# Fitting a minibinder to a bacterial DNA alkylation repair protein

The surface this binder covers is a largely helical patch of a bacterial DNA alkylation repair protein, with leucines and aromatic side chains bordered by arginines and a short loop. The binder is 72 residues long. All structures and binding effects here come from computation, and none has been checked by experiment.

Target sequence: MSEEQKKALFDLYFSRHDRLNNWDFVDKAARSIIGEYLMDKPRDILYQLAYSDSPWERRTAIVSTHAFIRKNDVEDTFAIAEILVYDPNELVNKAVGSWIREAGKKDKKKLNDFLSAHVKTMPAVTFSYATEKLDPELKLHYKALRKTK

Starting binder: SDKLIDLIVLFFREVVEPGLPPELKEEMDRAFDREEAKMRAAAASGSKSDDELFDMGLEFAQRHAAEVKRRQ

Predicted structure:
């Protein structure tokens, strides 16, 4: 895809995103349109989305970072996860858990740092998704910490 | 409009189709070719707005995803 084609799809998404009524399609568009377009560009718009009143836009922010994870670039995933970790919306909570899990496959230290900071207070579904692929002993370690005061 | 349809086609060809299992790519390509023809006919006749054409593409994607899951 050329730069002009990437930009055209990026603009199409933002002009009509309110018509998207299927979260699977929206997630694919976030990664393959928004993330791909922003790969080599300033990513400030993702942080604007992360602070949006729309839970859909907040979810788009973290899901778009999947494109960067595939290139071993995990910084925005964890930075946006810090913004969203205590989000009130369950679909955002699931997305945060899923994408820090995937980013953790590329950088185990960053995932462990994130978990250690938030393990006691993060939403249960976020914890479950984020720890799904950890070694059983490490998962049990975080579960024990979550139960302590 | 044909410009919107060009973008919908671009999304399918470059984003959706590469992610399909190899055994389904040809079938889905033919199914999308039929859907594209419907979109272009509707645009030429003026029977569907750009919003309606965009919704047409979304409905195709939803039907397709459901059909793929049904075969699993």
């Amino acid at each position: 895809m050329s730069e002009e084609q990437k930009k055209a799809l990026f603009d199409l998404y933002f002009s009509r995103h309110d018509r998207l009524n299927n979260w699977d399609f929206v997630d694919k568009a976030a990664r393959s349109i928004i993330g791909e377009y922003l790969m080599d560009k300033p990513r400030d718009i993702l942080y604007q989305l992360a602070y949006s009143d729309s839970p859909w836009e907040r979810r788009t922010a973290i899901v778009s970072t999947h494109a960067f994870i595939r290139k071993n670039d995990v910084e925005d995933t964890f930075a946006i996860a810090e913004i969203l970790v205590y989000d009130p919306n369950e679909l955002v909570n699931k997305a945060v858990g899923s994408w820090i899990r995937e980013a953790g496959k590329k950088d185990k230290k960053k995932l462990n740092d994130f978990l250690s900071a938030h393990v006691k207070t993060m939403p249960a579904v976020t914890f479950s998704y984020a720890t799904e692929k950890l070694d059983p002993e490490l998962k049990l370690h975080y579960k024990a910490l979550r139960k302590t005061k | 409009s044909d410009k919107l349809i060009d973008l919908i086609v671009l999304f399918f060809r470059e984003v959706v189709e590469p992610g399909l299992p190899p055994e389904l790519k040809e079938e889905m390509d033919r199914a999308f070719d039929r859907e594209e023809a419907k979109m272009r006919a509707a645009a030429a006749s003026g029977s569907k707005s750009d919003d309606e054409l965009f919704d047409m593409g979304l409905e195709f994607a939803q039907r397709h995803a459901a059909e793929v899951k049904r075969r699993q």

At the start, the binder's first helix lies against target L9, L12, F25, A29 and I33, while its third helix meets target R16, R19, L20 and N21. Each variant alters the running best, initially this starting binder, and is compared with it.

## 1. What does P18G/D50E/E59D do?

Binder P18, in a loop, and E59, in the third helix, have no lasting contact with the target. Binder D50 only grazes target R16.

Prediction: Affinity increases greatly, and this variant becomes the running best. E50 forms a salt bridge with target R16, plausibly thanks to its extra methylene, while G18 and D59 stay off the interface. Binder F11 gains target L9, L12 and Y13 as binder L4 and L7 lose contacts. No single substitution can be given the credit.

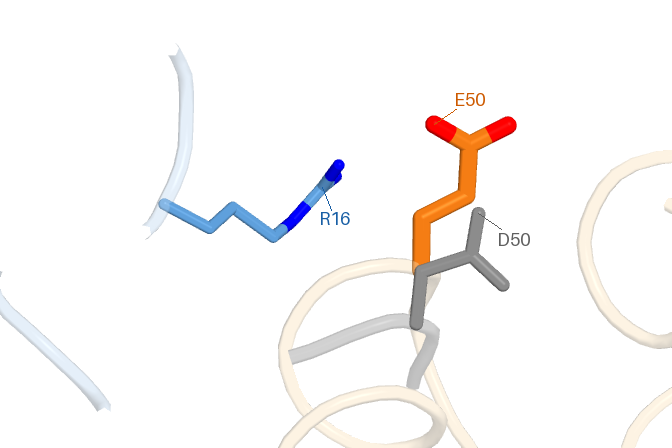
D50E beside target R16, with the old side chain gray, the new one orange and target residues blue. Each close-up shows one of several predicted models, with close polar atoms joined by dashes; the discussion ignores those that don't recur across predictions.

## 2. How does E50D/D51K/Q62M fare?

In the third helix, binder E50 pairs with target R16, D51 pairs with target R16 and R19, and Q62 rests against target F25.

Prediction: Affinity decreases sharply, and the model cannot place the binder reliably. A lysine facing arginines may be repelled, although the shorter acid and the methionine could also contribute.

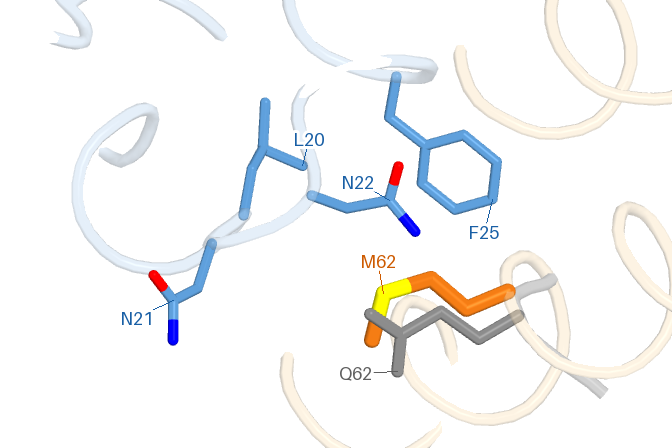
Q62M near target L20, N21, N22 and F25, with the variant laid onto the earlier design's pose.

## 3. What about H64M?

Binder H64 sits in the third helix without steadily touching the target.

Prediction: Affinity is essentially unchanged. M64 also stays clear of the target, which probably explains the indifference. The running best keeps its histidine.

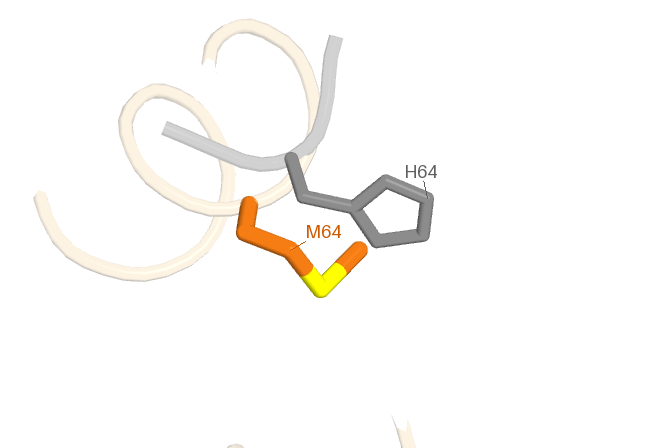
H64M, with no target residue close enough to be drawn.

## 4. What follows from E14P?

Binder E14, in the first helix, leans on target M1 and I33.

Prediction: Affinity decreases. P14 keeps neither contact, and binder L10 and V15 lose target Q5 and A29, respectively. Proline lacks a backbone hydrogen to donate, so it may also distort the helix.

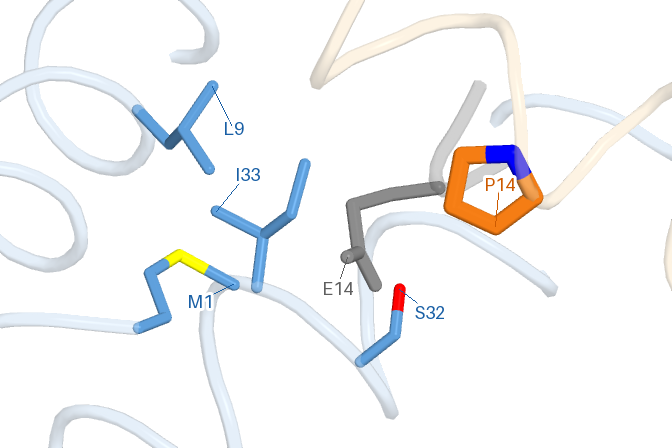
E14P with target M1, L9, S32 and I33.

## 5. How does F12Y compare?

Binder F12, also in the first helix, lies against target L20 and F25.

Prediction: There is little change in affinity, and F12 is retained. Y12 keeps target L20 but loses F25. The site seems to accommodate a hydroxyl without profiting from it.

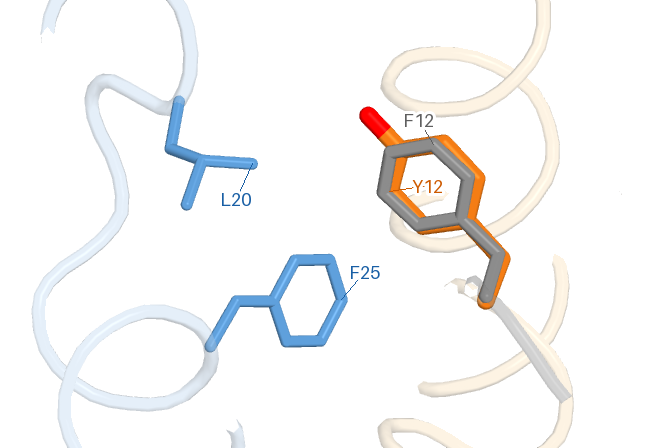
F12Y beside target L20 and F25.

## 6. What happens with L10P/F54L/A61L?

Binder L10 touches target M1, Q5 and L9. In the third helix, binder F54 nestles among target L12, R16, R19 and L20, and A61 meets target F25.

Prediction: A large decrease in affinity follows, with no dependable binding pose. A mid-helix proline and the loss of an aromatic ring are both plausible causes, but this variant cannot separate them.

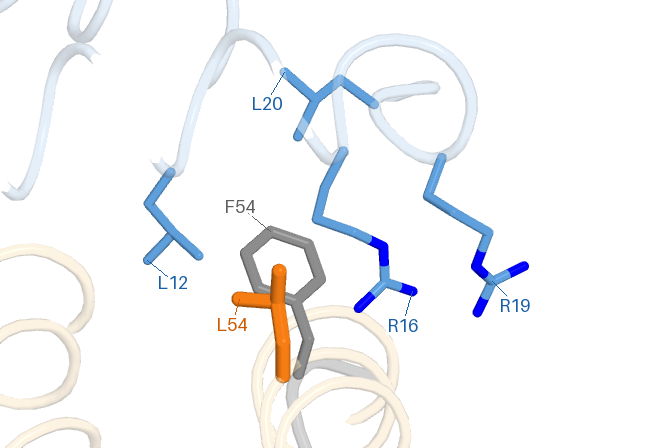
F54L with target L12, R16, R19 and L20.

## 7. Where does F11W/E14K/L58I lead?

Binder F11 sits among target L9, L12, Y13, L20, A29 and I33. Binder E14 touches target M1 and I33, and L58 covers target L20 and F25.

Prediction: Affinity decreases steeply. W11 trades target L9 for F25, K14 forms a salt bridge with target E36, and I58 keeps the leucine's partners. Meanwhile binder F12 loses target L20 and F25, and A65 loses target F25. The bulkier tryptophan may displace its neighbors, though its effect is not isolated.

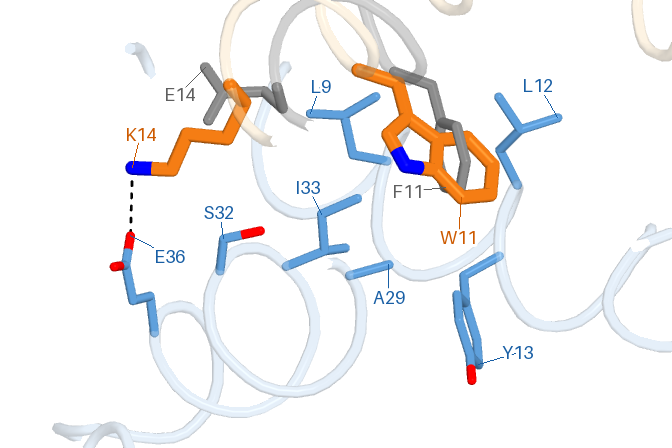
F11W and E14K with target L9, L12, Y13, A29, S32, I33 and E36.

## 8. What is the effect of D51L?

Binder D51 makes salt bridges with target R16 and R19.

Prediction: This substitution alone decreases affinity greatly and leaves the pose uncertain. Leucine offers the arginines neither charge nor hydrogen bonds, suggesting that the carboxylate helps anchor the third helix.

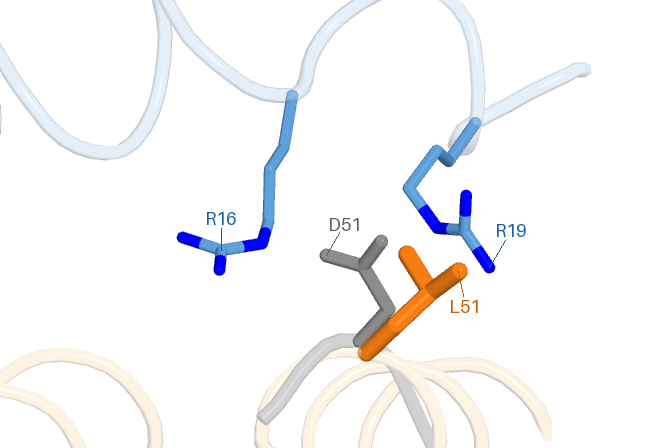
D51L near target R16 and R19, with the variant laid onto the earlier design's pose.

## 9. What does F11Y do?

Binder F11 occupies the mostly nonpolar hollow lined by target L9, L12, Y13, L20, A29 and I33.

Prediction: Affinity decreases sharply. Y11 retains all these partners except A29, so the contacts explain little. The hydroxyl may be crowded or buried without a partner; a tight fit would also agree with the tryptophan variant.

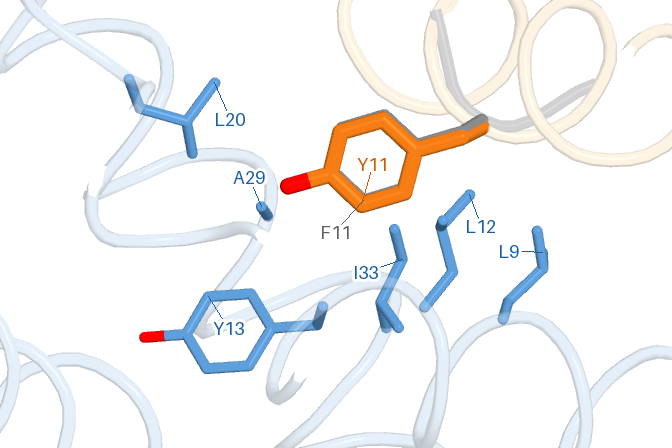
F11Y among target L9, L12, Y13, L20, A29 and I33.

## 10. How does F12L/Q62D/K69E fare?

Binder F12 contacts target L20 and F25, Q62 touches target F25, and K69 just brushes target D24.

Prediction: The result is a decrease in affinity. D62 gains a hydrogen bond to target N22, but L12 and E69 make no lasting contact, and binder F11 loses target L9, L20 and A29. The lost nonpolar packing may outweigh the new bond.

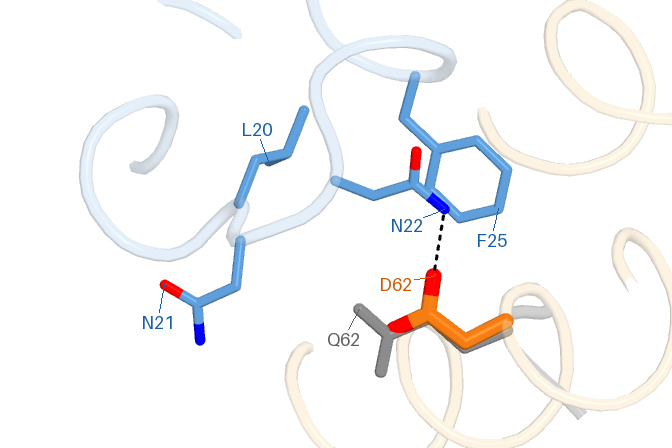
Q62D with target L20, N21, N22 and F25.

## 11. What about L10A?

Binder L10 rests on target M1, Q5 and L9, at the start of the target chain.

Prediction: Affinity holds about level, and the running best keeps L10. A10 only skims target Q5 and L9, and binder F11 loses target L9. The leucine's contacts apparently contribute little, and alanine suits a helix well.

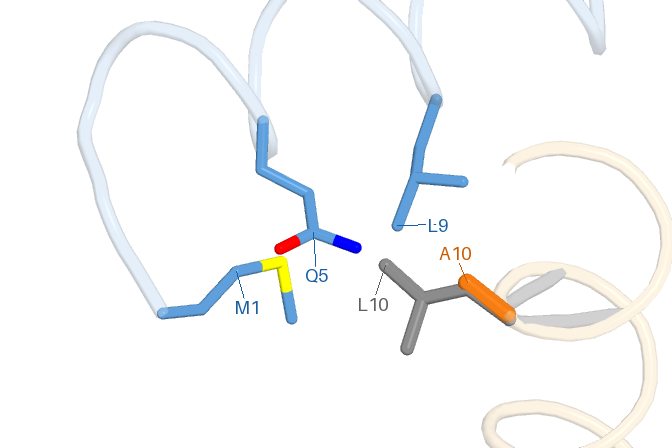
L10A beside target M1, Q5 and L9.

## 12. What follows from V16I/A61Y/Q62F?

All three binder residues face target F25: V16 lightly from the first helix, A61 and Q62 from the third.

Prediction: Affinity decreases. Y61 hydrogen-bonds to target D24 and touches F25 and K28, F62 meets target N22, and I16 grazes target K28. However, binder F11 and F12 both lose target L20, so the added bulk may disturb the central packing.

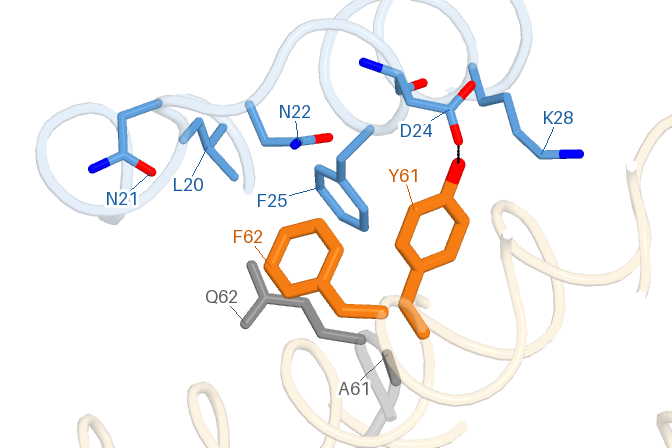
A61Y and Q62F with target L20, N21, N22, D24, F25 and K28.

## 13. How does V15E compare?

Binder V15, in the first helix, sits against target F25, K28 and A29.

Prediction: Affinity suffers a large decrease. E15 keeps these neighbors and adds backbone-involving hydrogen bonds with target K28 and A29, while binder L10 loses target Q5 and E14 loses target M1. The bonds probably cannot repay the cost of drawing a charge out of water into a largely nonpolar site.

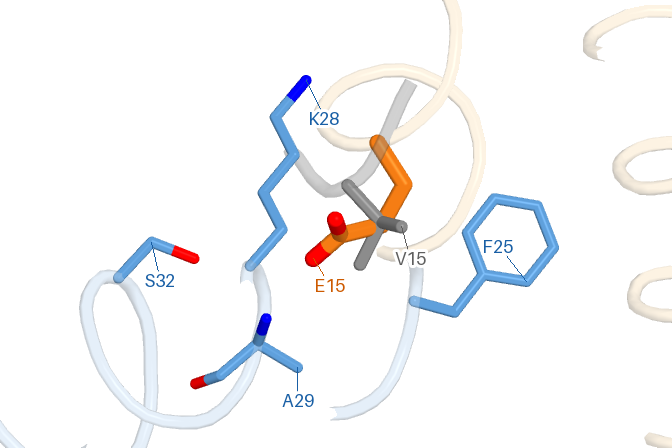
V15E with target F25, K28, A29 and S32.

## 14. What is the effect of D51Q?

Binder D51 pairs its negative charge with target R16 and R19.

Prediction: Affinity decreases, though less than with leucine. Q51 touches both arginines and hydrogen-bonds to R16, but the salt bridges are gone. Together with the leucine and lysine variants, this suggests that polarity helps and negative charge helps more.

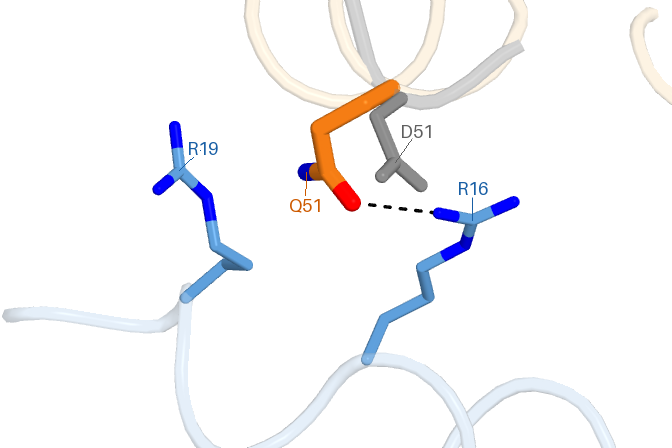
D51Q beside target R16 and R19.

## 15. What does F54L do by itself?

The ring of binder F54 spans target L12, R16, R19 and L20.

Prediction: Affinity decreases greatly. L54 reaches only target L12 and R16, and binder F11 and F12 lose target L20. The broad ring seems to support the surrounding interface, and its removal could be enough to account for variant 6.

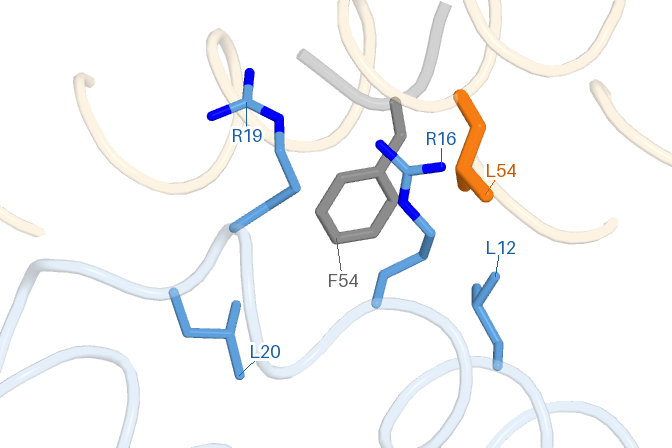
F54L with target L12, R16, R19 and L20.

## 16. Where does L7I/L10N/E14D lead?

Along the first helix, binder L7 touches target A8, L10 touches target M1, Q5 and L9, and E14 touches target M1 and I33.

Prediction: The pose shifts and affinity decreases. I7 meets target Q5 and L9, N10 and D14 lose contact, and binder F11 gives up target L12, Y13 and L20. Since alanine is tolerated at position 10, lost leucine contacts are an unlikely explanation; the new residues may instead weaken the helix.

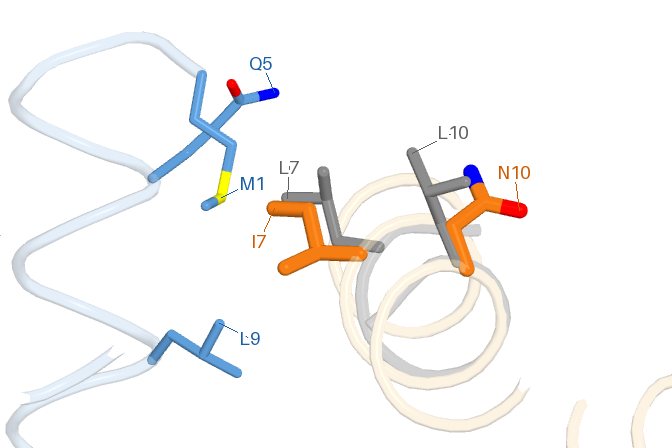
L7I and L10N near target M1, Q5 and L9, with the old binder laid onto the new pose.

## 17. What happens with V15F/M28Q/A61F?

Binder V15 contacts target F25, K28 and A29, and A61 contacts target F25. Binder M28, in the second helix, has no steady target partner.

Prediction: Affinity decreases steeply. F15 keeps the valine's partners, F61 only brushes target F25, and Q28 stays off the interface. Binder F11 loses target L20 and A29. Crowding by the new rings is plausible, but so is a change in the binder's own fold.

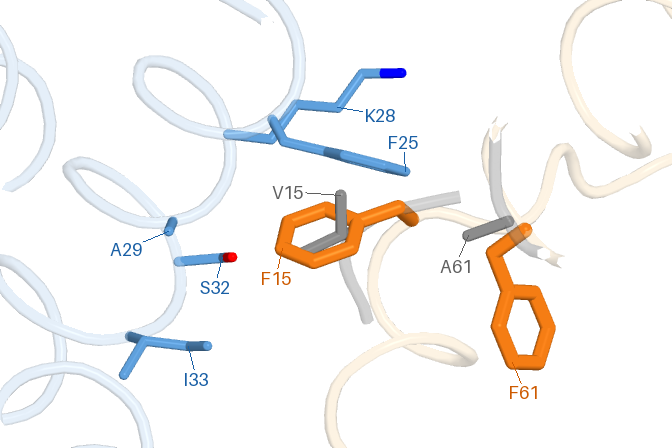
V15F and A61F with target F25, K28, A29, S32 and I33.

## 18. How does V15L fare?

Binder V15 presents a short, branched side chain to target F25, K28 and A29.

Prediction: Affinity increases, and V15L joins the running best. L15 touches the same residues, while binder F11 loses target A29, so the contacts do not explain the gain. Leucine favors helices more than valine does, and may fill the site without glutamate's charge or phenylalanine's bulk.

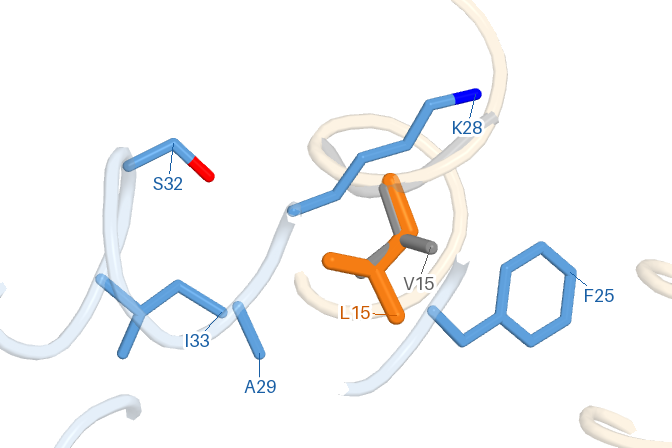
V15L with target F25, K28, A29, S32 and I33.

## 19. What about L7Q/E14R/A61F?

In the running best, binder L7 lies against target A8, L9 and L12, E14 touches target M1, and A61 touches target F25.

Prediction: A decrease in affinity results. R14 hydrogen-bonds to the backbone of target S32 and F61 spreads over target D24, F25 and K28, but Q7 keeps only target A8. Binder F11 and F12 lose target L20, and F54 loses target R19. Gains at the rim may again come at the center's expense.

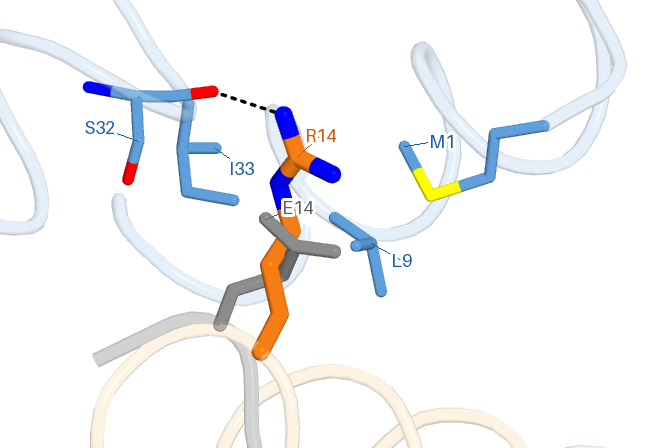
E14R with target M1, L9, S32 and I33.

## What this target wants from a binder

The best design overall carries V15L/P18G/D50E/E59D. Its modeled interface is confident, and its predicted affinity is far higher than the starting binder's.

Final binder: SDKLIDLIVLFFRELVEGGLPPELKEEMDRAFDREEAKMRAAAASGSKSEDELFDMGLDFAQRHAAEVKRRQ

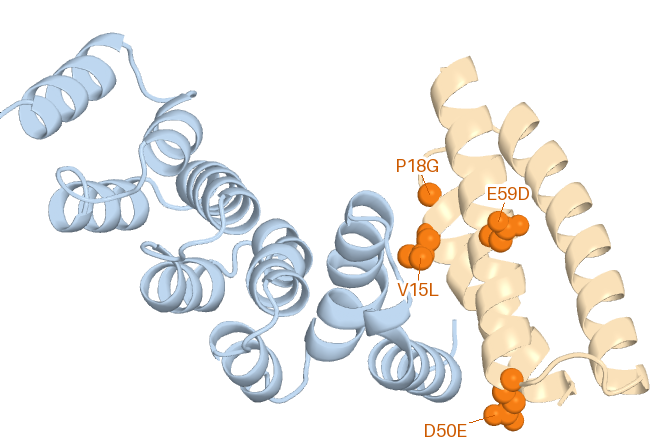
The whole final complex, with the target pale blue, the binder pale orange and the side chains that differ from the start as orange spheres.

The predictions favor a nonpolar center built on two binder phenylalanines: F11 in the hollow around target L9, L12, Y13, L20 and I33, and F54 across target L12, R16, R19 and L20. Binder position 15 does best with leucine against target F25, K28 and A29. Facing target R16 and R19, the predictions favor acids, most clearly binder D51, accompanied by E50 and D55, whose separate contributions are untested. There is more freedom elsewhere, as the binder tolerates alanine at 10, tyrosine at 12 and methionine at 64.

The predictions disfavor a hydroxyl on binder F11, leucine at 54, glutamate at 15, loss of charge at 51 and proline in the first helix. Larger residues at binder position 61 also fare poorly, though always alongside other substitutions. New hydrogen bonds and salt bridges at the rim bring no net predicted gain in variants that loosen the packing around target L20.